# Fitting a minibinder to an Acinetobacter sugar transferase

The surface this binder covers is a largely nonpolar stretch of strands and flanking helices on 3-deoxy-D-manno-octulosonic acid transferase from Acinetobacter. The 65-residue binder meets it mainly with its second helix and second strand. Nothing here has been assayed: structures and binding effects alike are model predictions.

Target sequence, possibly one domain of the enzyme: GNIKFDISAPTHFLEQAEQIQEHWQLAERQIVTLASTHAPEEQLLLEALREDLQNNPALLCIVVPRHPERFDEVFQLCQKLNLNTQRRSLGQNVQPDTQVYLADSMGELWLWYALSQVCFVGGSLNQPGGGHNILEPMALYVPTVIGPHYFNFQNIVDECVAERAID

Starting binder: MIEKRVDSDGLTELFEELYSEIDDEEERKQLILNFNLARKILDILAEINDDDDDDNKVVFIFFPR

Here is the predicted structure of the unmutated complex.
């Protein structure tokens, strides 16, 4: 394949994802991951998804804030929105009534993408933005949505848009 | 801020193409769910107001196997 795009998920993350899929019974869930997010992306997306999360018990939203100093802030946002939220940093697991899983740890993004049916890559709605790379969800064949502020990855996105993207 | 909505007709066309290639009922159900979710997120992004009229594009990227 193209040398720029020749990456793959580390095997241990794929094994962890398989174990988590079983232990958390995720086969019955539809997982959207909001990855590498910045303010105000979590608020915008979670507010808009709130009704769906509350009315569809199969829907699970994994939120992976880009910067750890914002982990508690994002948790408080989820609480303000009355969304049942569990946290990775506390060793919590997804439960049947979990609506948001706050992936407030470092270095595990491959794991969350491996569990995802759809993802949003952050840094793309905020100003100044620029986006974060999409190589990981690309390597895992995860359908990916990004906002209009993706100039850091323009060449990769333009190549993908020419094949199958909505304009 | 995005002022105009990204055209969703392309997403619908991709969905219909992929749907027609799948015979397994469970895979078809999953495809429907995934595309409905992707459309929901895309619609959210398209409704975020932005008075910059030069670049209102929200991008959906599907990675074929």
């Amino acid at each position: 394949g193209n040398i720029k795009f020749d990456i793959s998920a580390p095997t241990h993350f794929l094994e962890q994802a398989e174990q988590i899929q079983e232990h958390w019974q995720l086969a019955e869930r539809q997982i959207v991951t909001l990855a590498s997010t910045h303010a105000p992306e979590e608020q915008l997306l979670l507010e808009a998804l709130r009704e769906d999360l509350q009315n569809n018990p199969a829907l699970l939203c994994i939120v992976v804030p880009r910067h750890p100093e914002r982990f508690d802030e994002v948790f408080q946002l989820c609480q303000k929105l009355n969304l049942n939220t569990q946290r990775r940093s506390l060793g919590q697991n997804v439960q049947p009534d979990t609506q948001v899983y706050l992936a407030d740890s470092m270095g595990e993004l491959w794991l969350w993408y491996a569990l995802s049916q759809v993802c949003f890559v952050g840094g793309s709605l905020n100003q100044p933005g620029g986006g974060h790379n999409i190589l990981e969800p690309m390597a895992l064949y995860v359908p990916t949505v990004i906002g209009p502020h993706y100039f850091n990855f323009q060449n990769i996105v333009d190549e993908c848009v020419a094949e199958r993207a909505i304009d | 801020m995005i002022e105009k909505r990204v055209d969703s007709d392309g997403l619908t066309e991709l969905f219909e193409e992929l749907y027609s290639e799948i015979d397994d009922e469970e895979e078809r159900k999953q495809l429907i769910l995934n595309f409905n979710l992707a459309r929901k997120i895309l619609d959210i992004l398209a409704e975020i107001n932005d008075d910059d009229d030069d670049d209102n594009k929200v991008v959906f990227i599907f990675f074929p196997r």

Each variant carries replacements in the binder and is compared with the parent sequence, the best design up to that point.

## Aspartate in place of Ala38

After this replacement, how well does the binder bind?

Prediction: Probably far less well. Ala38, on the second helix, rests against target Val118; with aspartate, no reliable complex emerges. Burying a charge against valine is likely costly.

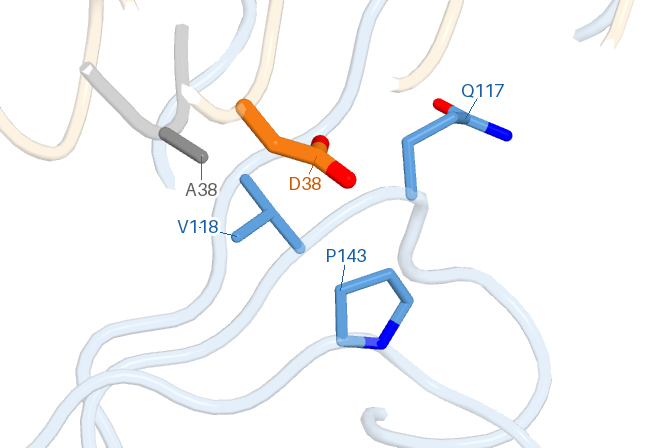
Aspartate in place of Ala38 near target Gln117, Val118 and Pro143, with the old side chain gray, the new one orange and target residues blue. Dashes in these pictures mark polar contacts in a single prediction; the text goes by what most predictions agree on, which may be fewer bonds.

## Methionine in place of Leu11

Can this variant out-bind the parent sequence?

Prediction: Yes, it can, and it becomes the parent. Neither side chain at this first-helix position touches the target consistently, so the contacts leave the gain unexplained.

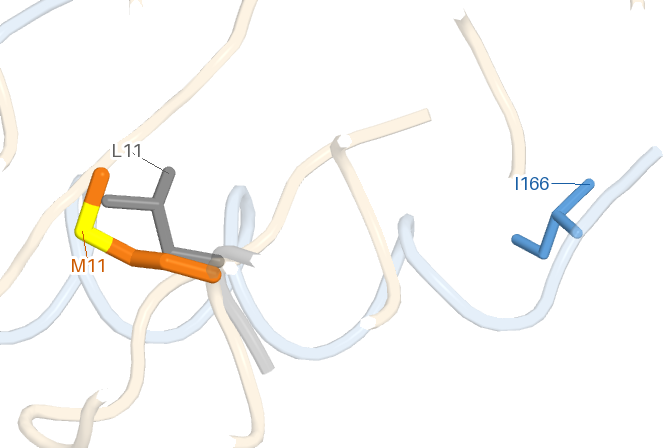
Methionine in place of Leu11, with target Ile166.

## Leucine in place of Ala38

Does this replacement weaken or strengthen the binder's grip?

Prediction: It weakens it. Leucine still meets target Val118, but binder Phe60 loses target Pro143, although other contacts form. Leucine may be too bulky here.

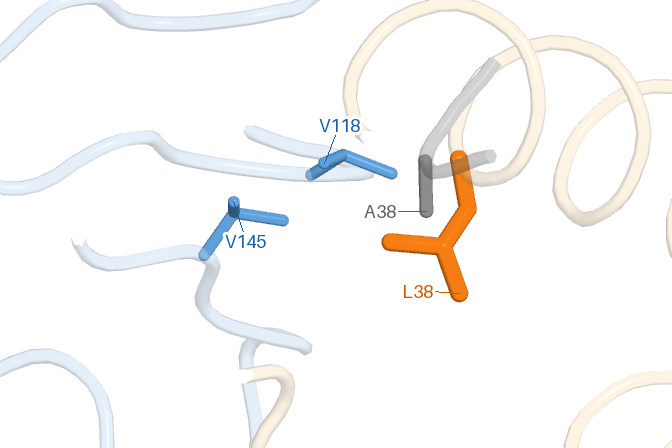
Leucine in place of Ala38, with target Val118 and Val145.

## Methionine in place of Lys4, glutamate in place of Ile41, lysine in place of Leu45, alanine in place of Lys57

How well does the binder bind after these replacements?

Prediction: Probably much less well, with no dependable bound structure. The original lysines only graze the target, whereas Ile41 covers target Val32 and Val145, and binder Leu45 covers target Leu45, Phe120 and Leu125. Charges on this oily patch are the likeliest cause, though untested alone.

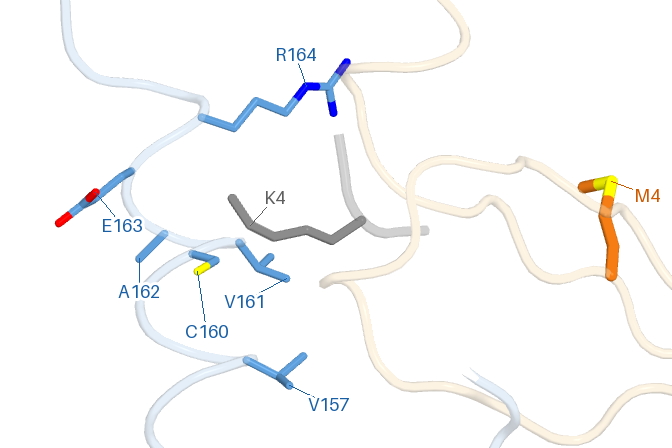
Methionine in place of Lys4 near target Val161 and Arg164, with the variant laid onto the parent's pose.

## Tyrosine in place of Arg65

Can this variant bind more tightly than the parent?

Prediction: No, it falls short. The terminal arginine lies against target Tyr141, while tyrosine finds no lasting partner. A positive side chain may suit that aromatic ring better.

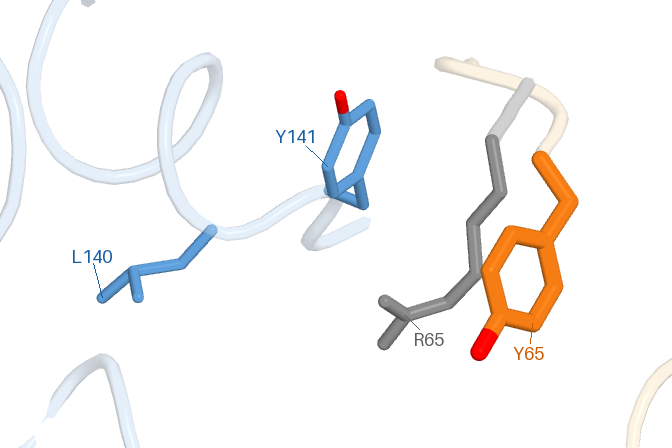
Tyrosine in place of Arg65, with target Leu140 and Tyr141.

## Alanine in place of Lys4, tyrosine in place of Ile41, phenylalanine in place of Asp55, tyrosine in place of Arg65

Do these replacements loosen or tighten the grip?

Prediction: They loosen it greatly. Tyr41 reaches further, adding target Leu34 and Phe120 and a hydrogen bond to the backbone of target Thr33. Ala4 meets target Cys160 and Val161, while Phe55 and Tyr65 engage nothing steadily. Binder Arg5 also approaches the like-charged target Arg164. A broader footprint need not mean a better fit.

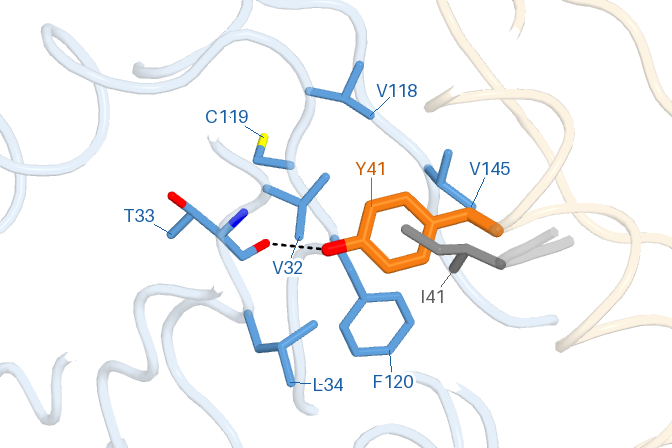
Tyrosine in place of Ile41, with target Val32, Thr33, Leu34, Val118, Phe120 and Val145.

## Glutamine in place of Leu37, histidine in place of Phe63

How well does this variant bind?

Prediction: Probably far less well than the parent. Leu37, on the second helix, spans target Gln30, Val32, Leu59 and Val118; glutamine retains only Val32. His63, just past the second strand, keeps target Met138 and Tyr141 but loses Pro137. Both replacements bring polarity to largely nonpolar sites, and either could be responsible.

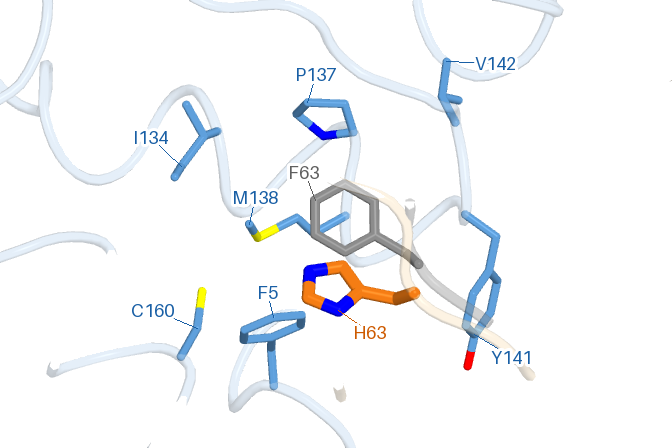
Histidine in place of Phe63, with target Pro137, Met138 and Tyr141.

## Glutamine in place of Ala38, arginine in place of Ile61

Can this pair out-bind the parent?

Prediction: No, it falls far short, yielding no trustworthy complex. Ile61 pairs its backbone with target Thr144, and Ala38 faces target Val118. Long polar side chains may disrupt either close fit.

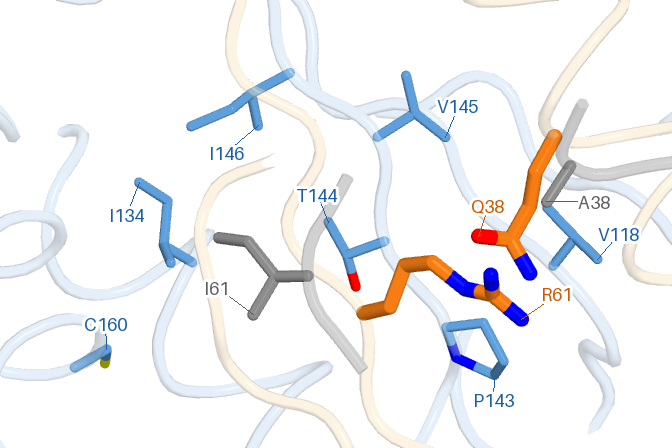
Arginine in place of Ile61 and glutamine in place of Ala38, with target Val118, Thr144 and Ile146.

## Methionine in place of Arg65

Does methionine here weaken or strengthen the grip?

Prediction: It weakens it. The contact with target Tyr141 lapses again, suggesting that length and flexibility cannot stand in for arginine's flat, charged tip.

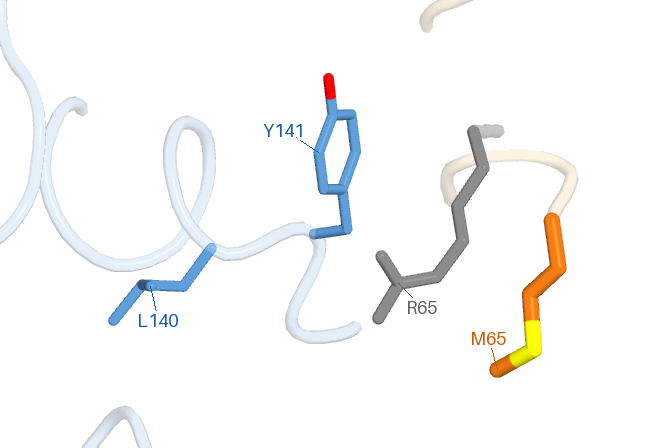
Methionine in place of Arg65, with target Leu140 and Tyr141.

## Phenylalanine in place of Leu33, tyrosine in place of Phe60, leucine in place of Phe62, aspartate in place of Phe63

After these replacements, how well does the binder bind?

Prediction: Probably much less well. Positions 60 and 62 leave target Pro143, Tyr60 turning to target Ile134 and Val157, and Leu62 to target Met138. Asp63 merely brushes target Tyr141. Phe33 meets target Gln30 and Leu59, which binder Leu37 loses. The whole binder moves, obscuring individual effects.

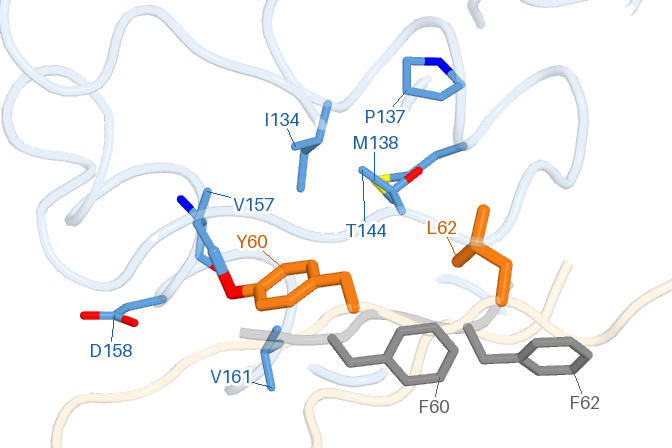
Tyrosine in place of Phe60 and leucine in place of Phe62, with target Ile134, Met138, Thr144 and Val157.

## Valine in place of Ala38, alanine in place of Val58

Can this variant outdo the parent?

Prediction: Yes, it can, and both replacements carry forward. Val38 stays against target Val118, perhaps compact enough to fit, while loop position 58 remains peripheral. Binder Leu42 gains target Val145, and binder Lys4 forms a salt bridge with target Asp158. Neither replacement can be credited alone.

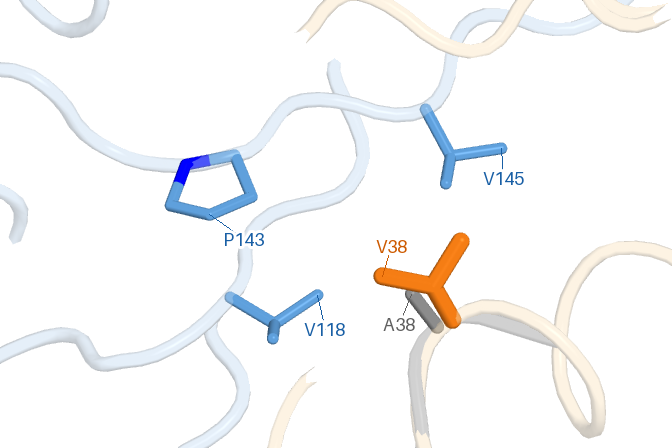
Valine in place of Ala38, with target Val118, Pro143 and Val145.

## Alanine in place of Val38, leucine in place of Lys40, isoleucine in place of Leu42, valine in place of Phe63

Do these replacements weaken or strengthen the grip?

Prediction: They strengthen it, giving a new parent. Leu40 trades lysine's salt bridge with target Asp52 for nonpolar contact with target Leu49. Ala38 keeps target Val118, and Ile42 keeps target Val145. Val63 holds target Met138 and Tyr141 but releases Pro137 and Val142. The binder settles differently, perhaps fitting better overall despite losing the Lys4 salt bridge too.

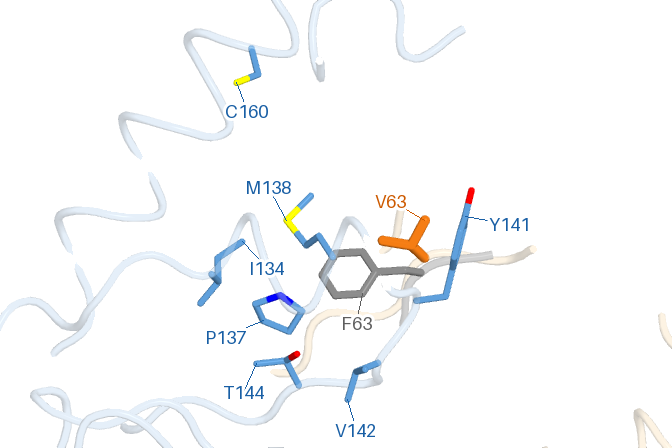
Valine in place of Phe63, with target Pro137, Met138, Tyr141 and Val142.

## Methionine in place of Leu40, phenylalanine in place of Asn49

How well does the binder bind with this pair?

Prediction: Probably about as well as before, so the parent stays. Met40 extends beyond target Leu49 to Asp52 and Leu59, and loop residue Phe49 adds target Leu125 and His149 to Pro148. The extra contact brings no evident net benefit.

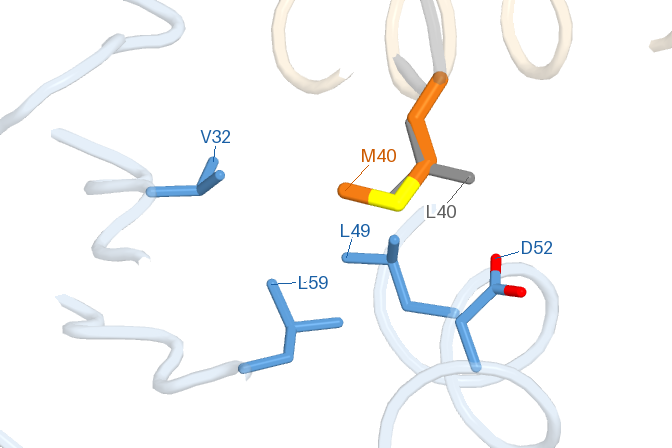
Methionine in place of Leu40, with target Val32, Leu49, Asp52 and Leu59.

## Arginine in place of Leu37, tyrosine in place of Arg65

Can this variant out-bind the parent?

Prediction: No, it falls far short. Arg37 hydrogen-bonds to target Gln30 but brings charge beside target Val32, Leu59 and Val118, and binder Ala38 loses Val118. Tyr65 does reach target Tyr141 this time, yet it was unfavorable alone, so both replacements may contribute.

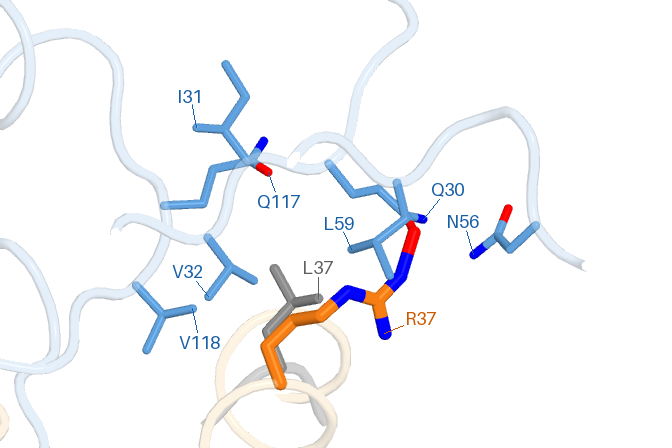
Arginine in place of Leu37, with target Gln30, Val32, Leu59 and Val118.

## Valine in place of Leu45, glutamine in place of Lys57, alanine in place of Pro64, glycine in place of Arg65

Is the grip weaker or stronger with these replacements?

Prediction: Much weaker. Val45 keeps target Phe120 and adds Val145, but the binder moves and its Ile41 loses Phe120. Positions 57 and 64 stay marginal, and Gly65 scarcely reaches target Tyr141. Shortening the side chains at 45 and 65 may remove useful support.

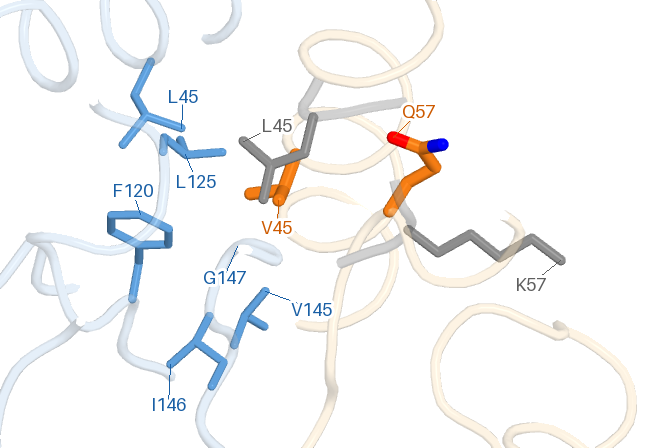
Valine in place of Leu45 and glutamine in place of Lys57, with target Phe120, Val145 and Gly147.

## Tyrosine in place of Phe60

After this replacement, how well does the binder bind?

Prediction: Probably far less well. Tyr60 leaves target Pro143 and pairs its backbone with target Ile146, the partner of binder Val59 in the parent. Binder Ile61 loses target Ile134, and binder Arg65 loses target Tyr141. The added hydroxyl may be unwelcome enough to push the strand out of register.

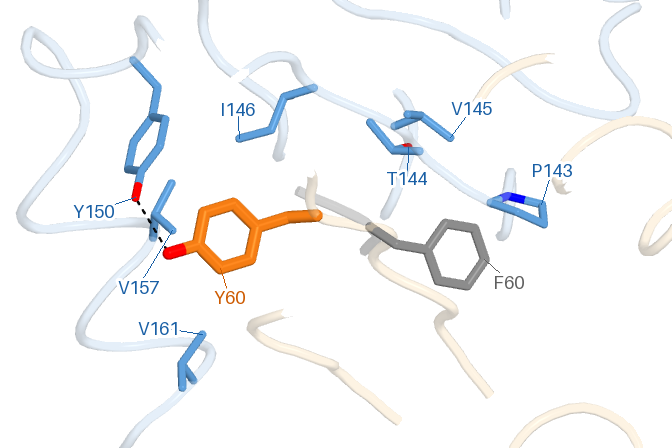
Tyrosine in place of Phe60, with target Pro143, Val145 and Ile146.

## Glutamine in place of Asn34, phenylalanine in place of Ile41, asparagine in place of Val59, serine in place of Phe60

Can this variant bind better than the parent?

Prediction: No, it falls far short. Gln34 gains a hydrogen bond to the backbone of target Gln117, and Phe41 exchanges target Leu49 for Leu34 and Val118. Ser60 leaves target Pro143 and takes over the backbone bond to target Ile146 from position 59. The binder is displaced, again suggesting a slipped strand, though no single cause is isolated.

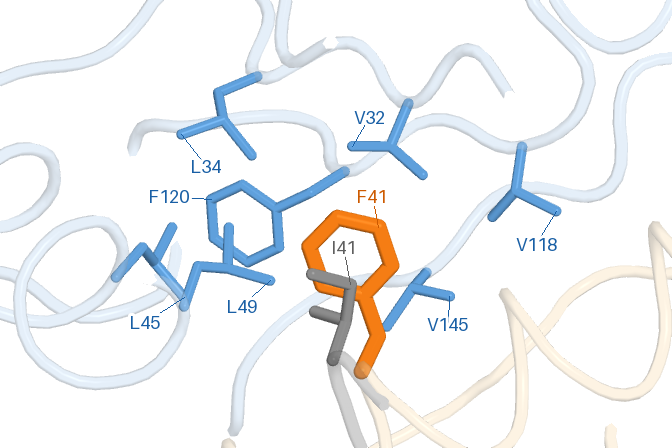
Phenylalanine in place of Ile41, with target Val32, Leu34, Leu49, Val118 and Phe120.

## The resulting binder

The best design is the last parent, which differs from the start by Met11, Leu40, Ile42, Ala58 and Val63. It is predicted to bind far better than the starting binder, with a confidently modelled interface.

Final binder: MIEKRVDSDGMTELFEELYSEIDDEEERKQLILNFNLARLIIDILAEINDDDDDDNKAVFIFVPR

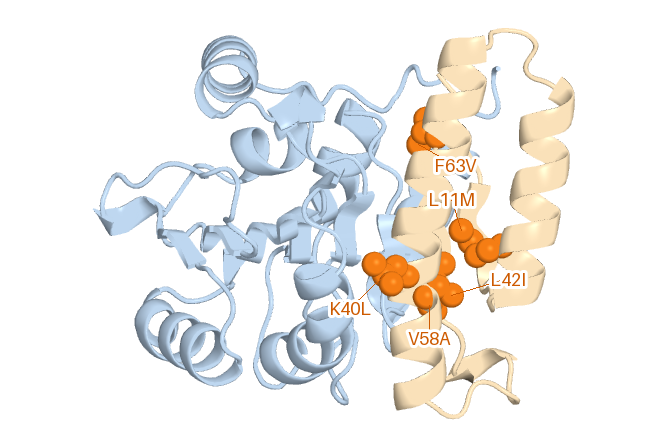
The final complex, with the target pale blue, the binder pale orange and side chains that differ from the start as orange spheres.

## What this target wants

The predictions favor a nonpolar helix face built from binder Leu37, Ile41, Ile44 and Leu45, covering target Val32, Leu49, Val118 and Phe120, with Leu40 and Ile42 alongside. Position 38 does best small and nonpolar, as alanine or valine. Variants with charged or polar residues at 37, 38, 41 or 45, or an aromatic ring at 41, all fare poorly in the models, though most carry other replacements too.

They also favor a strand held in register, with binder Val59 and Ile61 bonded to the backbone of target Ile146 and Thr144, and Phe60 and Phe62 against target Pro143. Beyond it, nonpolar Val63 suits target Met138 and Tyr141, and arginine is the preferred residue at 65. The clearest things to avoid are aspartate or leucine at 38, tyrosine at 60, and tyrosine or methionine at 65, each predicted to weaken binding on its own.